# Changing a nanobody against a peptidase inhibitor family I36 protein

The target is a peptidase inhibitor family I36 protein from Actinomadura.

Target sequence: MTVIMAATMGAALPPGAPSVPSTSPSVPHENYGNVGDIPKCRPGHVCAAVAYDGKYHVFDFYRYGTYRLSNWRGRGALVNEQAGGAAARIYDRSGAETACVAAGTATAGADWNRAAKIKLTTVRC

Starting nanobody, numbered sequentially along the chain: QLQLVESGGGLVQAGGSMRLSCAASRNVGFSEMGWHRQAPGKQRELVAKIVFAHPNYADSVKGRFTISRDNTKNTVYLQMNSLKVEDTAVYYCAAFDLGVGPDYWGQGTQVTVSS

Predicted complex (target, then binder):
């Protein structure tokens, strides 16, 4: 079997195609073809959306901690349904905080091209 | 190309209600739609927005205004209750697309609340 293939679009990605958006550690995620099909983010959770391959990839964060982002591109959204003073923070590759999304708020202005990490923390924005 | 078409503005007495509508000219999914307002001599400020299904409100309107979205019509609504003279402003619809889009803005609709 030939291991070198020309890049093509299909159900399986050919070798060398851009990898799908992911997190480390992994979190649950689903893909949606229309923004209107994206369900309400669960109470106590943080939901982040990134566009890939004509769909919205929605990642569901539910534990405090730091999540490294891989292959996140474009402008996207983050919804923080955590309680109290909990915050979702976005950091760039230099370690600078580029956004802080307070509990009960949301942004559609996240710049995933710059983002390297999302951190869920109990420290208020 | 893509246009946001606003309707529903006008004159209303304090304590009254008014509903604004904003429809996108074509069927596109926006990650955010919402309303901003600009009173005379002031900077444009966020009033309410909906990101996917999550509404957010400025503190000055919480409990009085409700944003809703009909994705089957690419339309966002702003129900404004218990209106105050301080709510007098030009209200602008705004929309933001995931991944690529520049900001899209409507032409604005005047809301005037008389005492």
């Amino acid at each position: 079997m030939t291991v070198i293939m020309a890049a093509t679009m299909g159900a399986a990605l050919p070798p060398g195609a851009p990898s799908v958006p992911s997190t480390s550690p992994s979190v649950p995620h689903e893909n949606y073809g229309n923004v209107g099909d994206i369900p309400k983010c669960r109470p106590g959770h943080v939901c982040a959306a990134v566009a890939y391959d004509g769909k919205y990839h929605v990642f569901d964060f539910y534990r405090y901690g730091t999540y490294r982002l891989s292959n996140w591109r474009g402008r996207g959204a983050l919804v923080n349904e955590q309680a109290g003073g909990a915050a979702a923070r976005i950091y760039d590759r230099s370690g600078a905080e580029t956004a802080c999304v307070a509990a009960g708020t949301a942004t559609a202005g996240a710049d995933w091209n710059r983002a390297a990490k999302i951190k869920l923390t109990t420290v208020r924005c | 190309q893509l246009q946001l078409v606003e309707s529903g503005g006008g004159l209303v007495q304090a304590g009254g209600s008014m509903r604004l509508s904003c429809a996108a000219s074509r069927n596109v999914g926006f990650s955010e739609m919402g309303w901003h307002r600009q009173a005379p001599g002031k900077q444009r400020e966020l009033v309410a927005k909906i990101v996917f299904a999550h509404p957010n409100y400025a503190d000055s309107v919480k409990g009085r205004f409700t944003i809703s979205r009909d994705n089957t019509k690419n339309t966002v609504y702003l129900q404004m209750n218990s209106l105050k003279v301080e709510d007098t402003a030009v209200y602008y619809c705004a929309a933001f697309d995931l991944g690529v889009g520049p900001d899209y803005w409507g032409q604005g609709t005047q809301v005037t609340v008389s005492s």

All structures and binding effects here, however plausible, are computed predictions rather than measurements.

## Ser31→Leu and Asp97→Ile

The first mutant puts hydrophobic side chains into two of the nanobody's binding loops, at Ser31 in CDR1 and Asp97 in CDR3. The starting design, our baseline, has no reliable placement on the target, so their contacts are unknown. The pair is expected to hurt. The mutant's placement is just as uncertain, leaving the cause open.

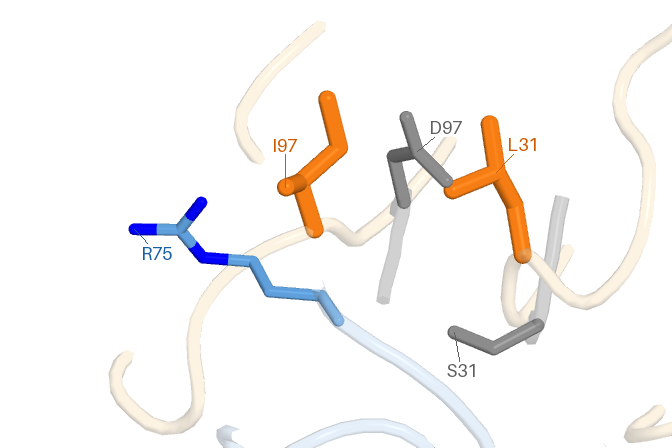
Ser31→Leu and Asp97→Ile near target Arg75, with the old binder overlaid on the new pose, old side chains in gray, new ones in orange and the target in blue. These views use one predicted model apiece and draw its polar contacts as dashes; some don't hold up in repeat predictions, and the text doesn't count them.

## Leu98→Met and Gly99→Glu

These neighbors in CDR3, also without known partners, become a flexible methionine and a charged glutamate. Predicted binding stays about the same. No dependable binding mode emerges, and neither change is kept.

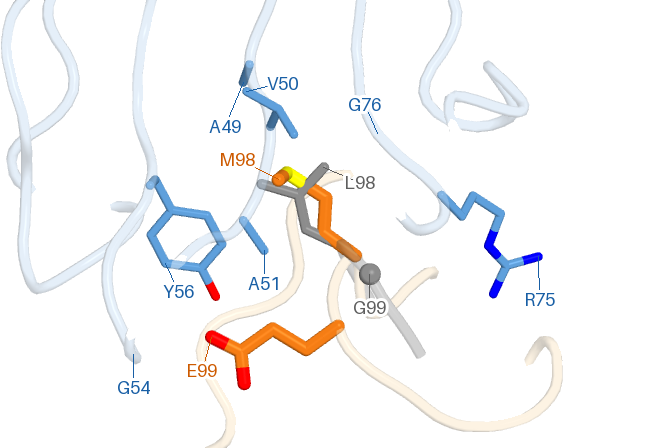
Leu98→Met and Gly99→Glu among target residues including Ala49, Ala51, Tyr56 and Arg75.

## Gly29→Met and Val51→Asp

Here CDR1 gains bulk at Gly29, while CDR2 trades hydrophobic Val51 for an acid. The mutant is expected to be a weaker binder. Neither structure is certain enough to show why.

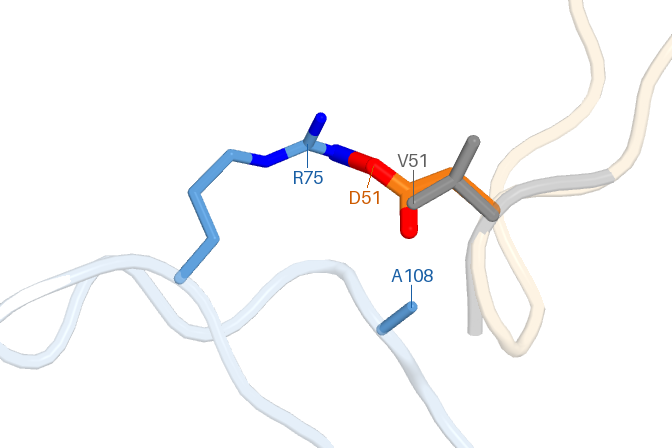
Val51→Asp with target Arg75 and Ala108, the old binder overlaid on the new pose.

## Phe52→Pro

Proline replaces an aromatic residue of CDR2 whose contacts are unresolved. The result is a predicted loss. Removing the ring or constraining the backbone could be responsible, but there is still no trustworthy complex to consult.

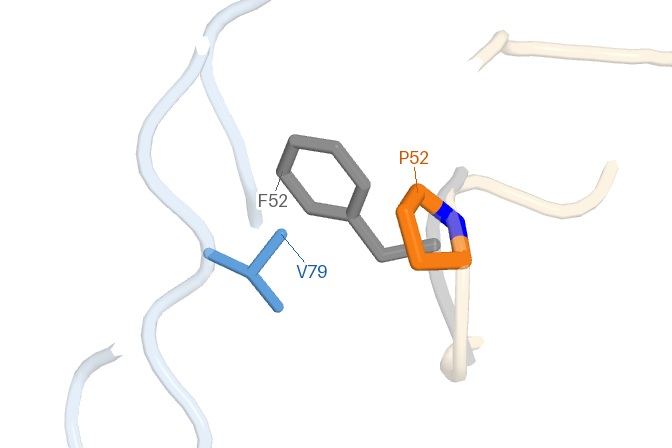
Phe52→Pro beside target Val79, the old binder overlaid on the new pose.

## Val28→Gly and Pro55→Thr

This mutant removes the branched side chain of Val28 in CDR1 and the rigid ring of Pro55 in CDR2, neither of which has an assignable partner. It is expected to be a far stronger binder and becomes the baseline.

The nanobody now has a well-defined position. Its Gly28 makes a backbone-to-backbone hydrogen bond with target Val35, while its Thr55 has no consistent contact. Glycine may let CDR1 approach closely, though releasing the proline could also help by reshaping CDR2.

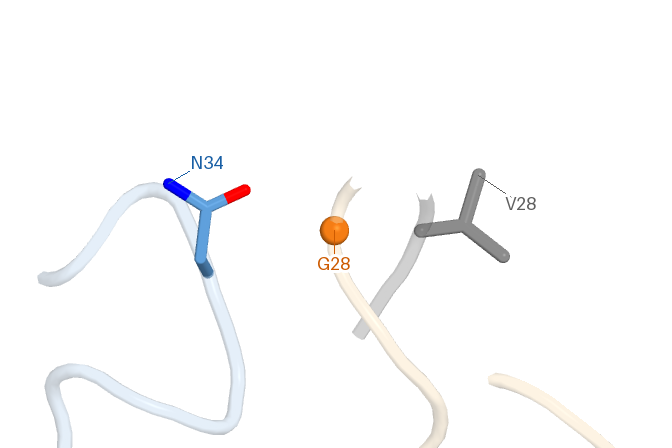
Val28→Gly near target Asn34, the old binder overlaid on the new pose.

## Ser31→Phe and Gly99→Trp

Large aromatics replace binder Ser31, which grazes target Val35, Tyr56 and Ala108, and binder Gly99, whose backbone hydrogen-bonds to that of target Arg75. Together they are predicted to destabilize the complex.

The phenylalanine rests against target Val35, Ala77 and Ala108. The tryptophan lies on target Ala51, Gly54, Lys55 and Tyr56, hydrogen-bonding to the last. However, the backbone bond disappears, as does binder Asp97's packing on target Tyr56, and the added bulk apparently fails to compensate.

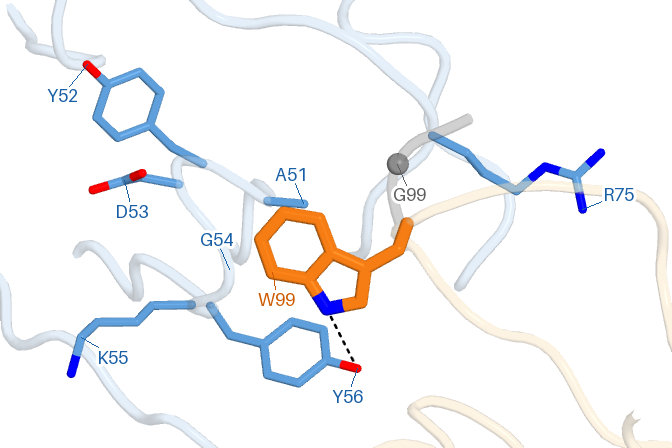
Gly99→Trp with target Ala51 through Tyr56 and Arg75.

## Phe52→Leu and Gly99→Tyr

Binder Phe52, which sits against target Val35, Ile38 and Ala77, shrinks, while Gly99, the backbone partner of target Arg75, grows. The combination is predicted to be roughly neutral and is not kept.

Leucine retains only target Ala77. Tyrosine contacts target Ala51, Gly54 and Tyr56 and hydrogen-bonds to the nearby target backbone. Binder Asp97 exchanges packing on target Tyr56 for a backbone hydrogen bond to Arg75. Gains and losses may simply cancel.

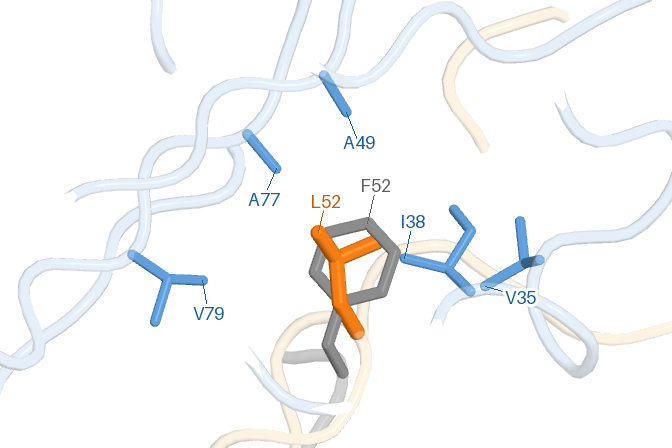
Phe52→Leu with target Val35, Ile38, Ala49, Ala77 and Val79.

## Asp103→Trp

Asp103 in CDR3 forms a salt bridge with target Arg75. Swapping it for tryptophan is expected to hurt. The ring finds no lasting partner, binder Asp97 loses its hold on target Tyr56, and binder Val51 leaves target Ala108. The charge pair probably helps position the loop.

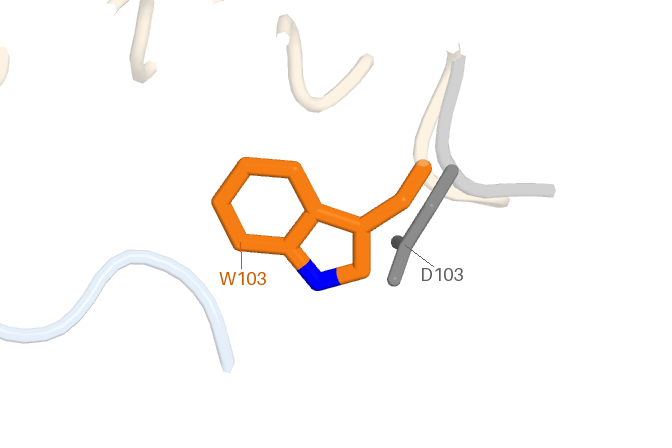
Asp103→Trp, with the old binder overlaid on the new pose and no target residues drawn.

## Leu98→Ser and Gly99→Tyr

Binder Leu98 nestles against target Ala49, Tyr56, Gly76 and Ala77. It becomes a small polar serine, while tyrosine again replaces the glycine bonded to target Arg75. The predicted loss is large, and the nanobody's placement becomes uncertain. Since Tyr99 is tolerated alongside Leu52, losing Leu98's hydrophobic packing is the likelier cause, though that change is not tested alone.

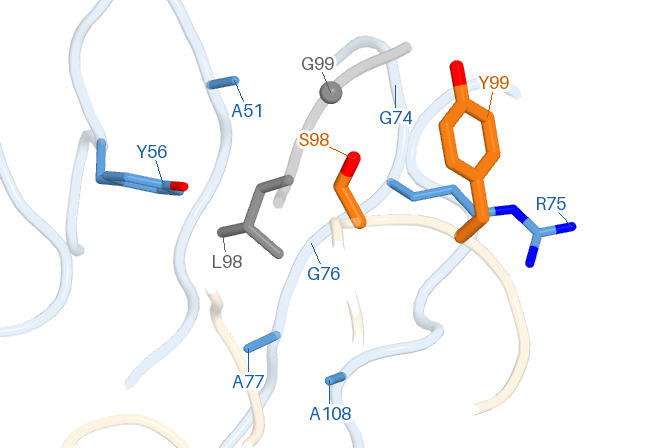
Leu98→Ser and Gly99→Tyr with target residues including Ala51, Tyr56, Arg75 and Ala77.

## Phe96→Glu

Glutamate replaces a CDR3 ring that leans on target Arg75 and Ala108. This mutant is expected to be a much weaker binder, and it has no reliable pose. An acid near arginine looks attractive, but this spot may need more nonpolar surface than glutamate offers.

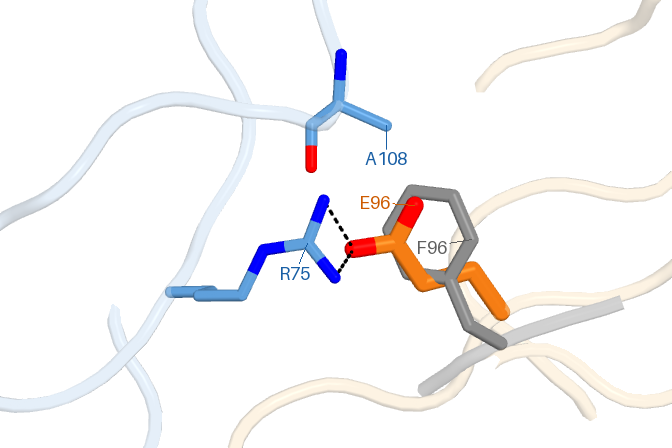
Phe96→Glu beside target Arg75 and Ala108.

## Gly29→Trp and Gly99→Glu

Two binder glycines acquire side chains: Gly29, which brushes target Val35 and Tyr56, and Gly99, with its backbone bond to target Arg75. The changes are predicted to destabilize the complex severely. No clear binding mode survives. Crowding in CDR1 and a poorly placed charge in CDR3 are both possible causes.

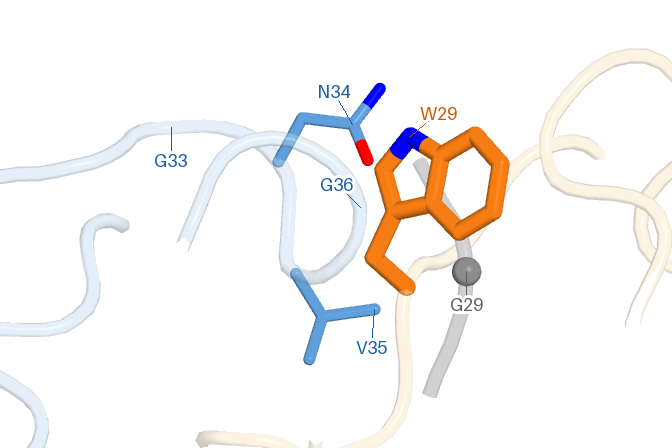
Gly29→Trp with target Gly33, Asn34, Val35 and Gly36.

## Gly99→Pro

The binder glycine bonded to target Arg75 now becomes proline, the most constrained residue. This is a predicted gain, and the mutant becomes the baseline.

Proline keeps the backbone bond and adds packing on target Ala51. Binder Glu32 and Lys49 gain hydrogen bonds to the backbones of target Ala108 and Ala106, respectively, and binder Asp97 gains a backbone bond to target Arg75. Binder Val51 and Phe96 give up some packing. Proline plausibly holds CDR3 in a shape that suits the surface.

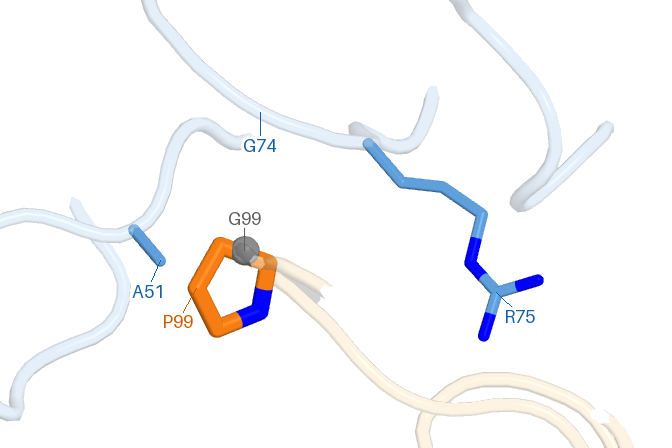
Gly99→Pro with target Ala51, Gly74 and Arg75.

## Val51→Ile

Binder Val51 lies against target Ala106 and Thr107, and isoleucine extends it by one carbon. The change is expected to hurt. Isoleucine also reaches target Ala108, and binder Phe96 regains its packing on target Arg75, but the hydrogen bonds that came with Pro99 vanish. The extra bulk may nudge those partners apart.

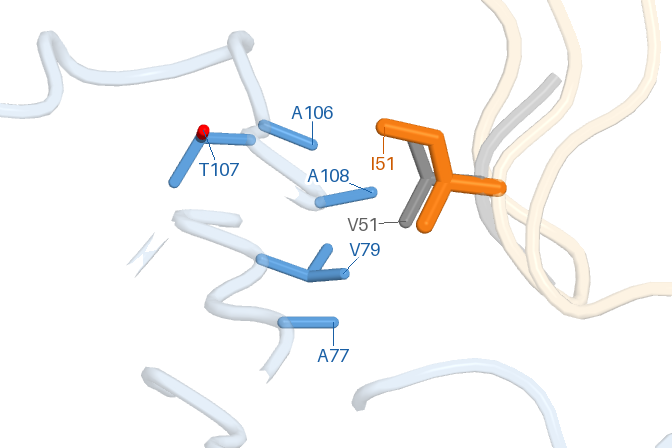
Val51→Ile with target Ala77, Val79 and Ala106 through Ala108.

## Pro99→Glu

Glutamate replaces the binder proline that touches target Ala51 and bonds to target Arg75. A large predicted loss follows. Glutamate makes neither contact and only skims target Gly54. Hydrogen bonds from binder Glu32 to target Ala108 and binder Asp97 to target Tyr56 also go, suggesting that this position supports the wider interface.

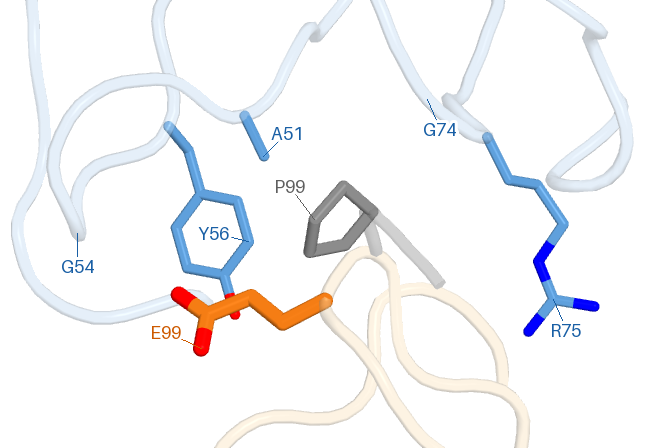
Pro99→Glu with target Ala51, Gly54, Tyr56, Gly74 and Arg75.

## Asn56→Thr and Asp97→Leu

Both changes affect hydrogen bonding. Asn56 in CDR2 bonds to the backbone of target Gly104 and Ala106, while binder Asp97 bonds to target Tyr56 and, through its backbone, Arg75. The mutant is expected to be a weaker binder.

Threonine has only faint contact with target Gly104, as does leucine with target Arg75. Binder Gly29 gains a backbone bond to target Tyr56 and binder Phe96 settles against target Arg75, but the lost polar contacts seem to matter more.

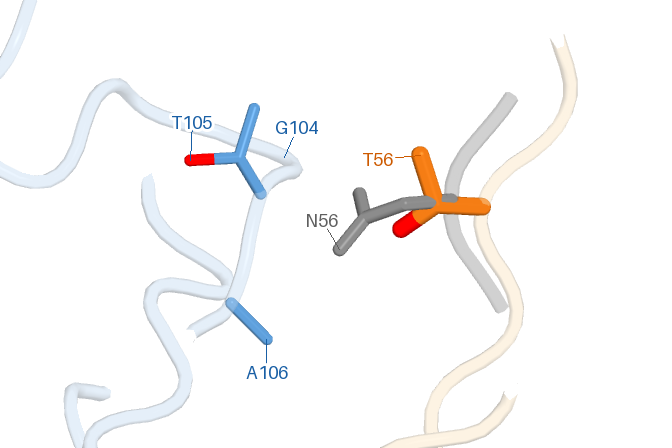
Asn56→Thr with target Gly104, Thr105 and Ala106.

## Ser31→Ala

This change removes the hydroxyl from binder Ser31, which lightly touches target Val35, Tyr56 and Ala108. It is predicted to stabilize the complex and joins the baseline. Alanine makes the same light contacts, so they do not explain the gain. A small nonpolar group may suit these surroundings better than a hydroxyl that must shed water.

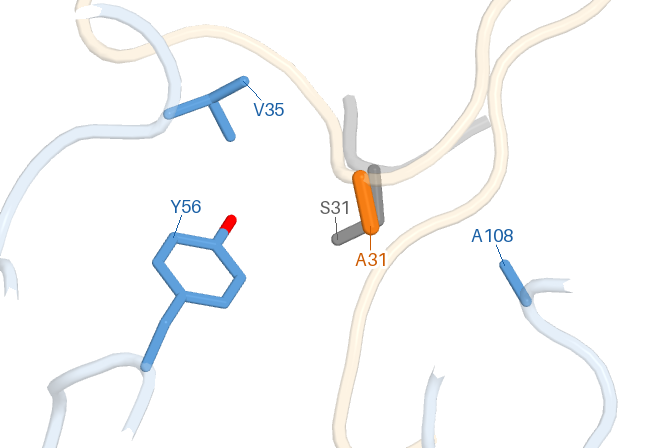
Ser31→Ala with target Val35, Tyr56 and Ala108.

## Gly28→Phe

Phenylalanine takes the place of the CDR1 glycine that bonds to the backbone of target Val35. The change is expected to hurt badly.

The ring has no stable contact, and the nanobody shifts. Its Phe30 moves onto target Tyr56, Gly76 and Ala77, while its Phe52 and Asp97 lose interactions with that tyrosine and its Lys49 releases target Ala106. Together with the earlier valine, this suggests that position 28 needs glycine's small size or flexibility.

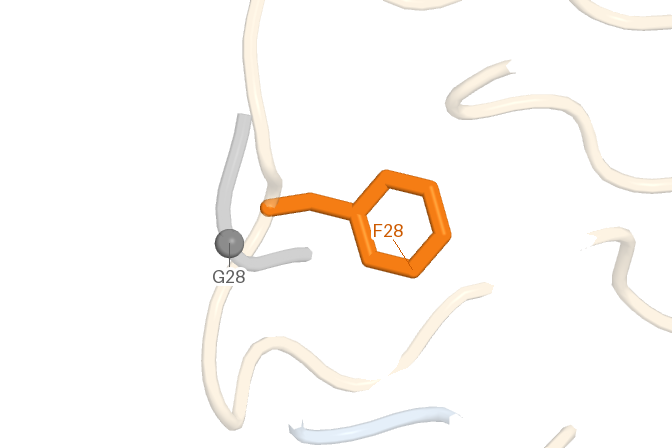
Gly28→Phe, with the old binder overlaid on the new pose and no target residues drawn.

## Phe96→Arg

In this baseline, binder Phe96 only grazes target Arg75. Substituting arginine leaves predicted binding essentially unchanged, so phenylalanine stays.

The new side chain lies against target Arg75 and Ala108 despite the like charges. Binder Gly101 gains a backbone bond to target Arg75, while binder Gly28's bond and Asp97's packing are lost. Arginine's long hydrocarbon stem may stand in for the ring better than glutamate can.

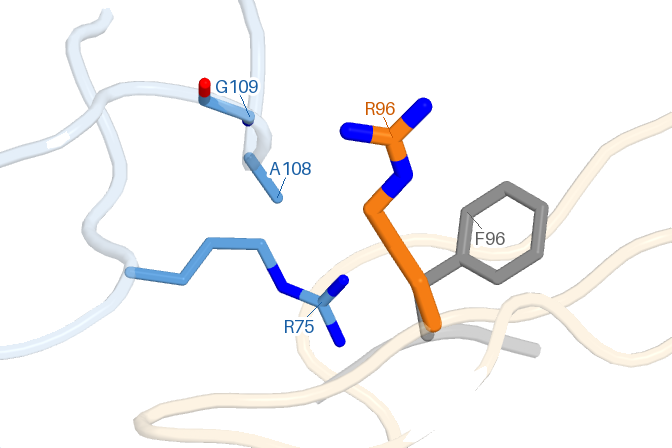
Phe96→Arg with target Arg75, Ala108 and Gly109.

## Arg26→Asn and Lys49→Ala

The binder sheds two positive charges: Arg26 in CDR1, which brushes target Tyr56, and Lys49 in CDR2, which hydrogen-bonds to the backbone of target Ala106. The outcome is a predicted loss. Neither replacement engages the target consistently, and binder Gly28 loses its bond to target Val35. The missing bonds are a likely cause, though the two changes cannot be separated.

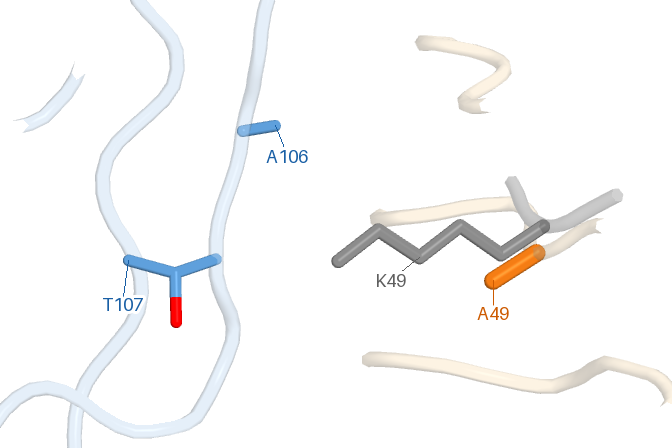
Lys49→Ala beside target Ala106 and Thr107.

## What this target wants from a binder

The best design carries Val28→Gly, Ser31→Ala, Pro55→Thr and Gly99→Pro. It has a confidently modelled interface and is expected to be a far stronger binder than the start.

Final sequence: QLQLVESGGGLVQAGGSMRLSCAASRNGGFAEMGWHRQAPGKQRELVAKIVFAHTNYADSVKGRFTISRDNTKNTVYLQMNSLKVEDTAVYYCAAFDLPVGPDYWGQGTQVTVSS

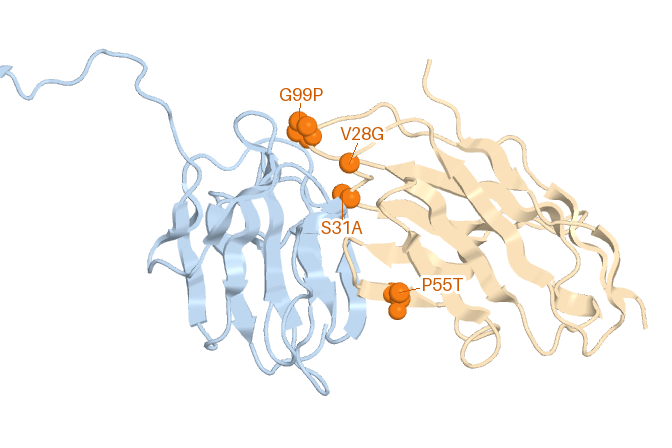
The final complex, with the target in pale blue, the binder in pale orange and side chains that differ from the start as orange spheres.

In CDR1, the predictions favor small residues: glycine at 28, bonded to the backbone of target Val35, and alanine at 31.

In CDR2, they favor hydrophobic packing bordered by hydrogen bonds. Binder Phe52 covers target Val35, Ile38, Ala49, Tyr56 and Ala77, and a compact valine at 51 meets target Ala106. Binder Lys49, His54 and Asn56 bond to the target backbone at Gly104 or Ala106. The histidine, never varied here, also bonds to target Glu81.

In CDR3, they favor residues fitted around target Tyr56 and Arg75: a hydrogen-bonding aspartate at 97, a hydrophobic leucine at 98, proline at 99 and an acid at 103 for the salt bridge. Position 96 accepts phenylalanine or arginine.

The predictions argue against bulk at binder positions 28 and 51, and probably at 29 and 31, and against glutamate at 96 or 99. On this surface, extra packing tends not to pay when it costs existing hydrogen bonds.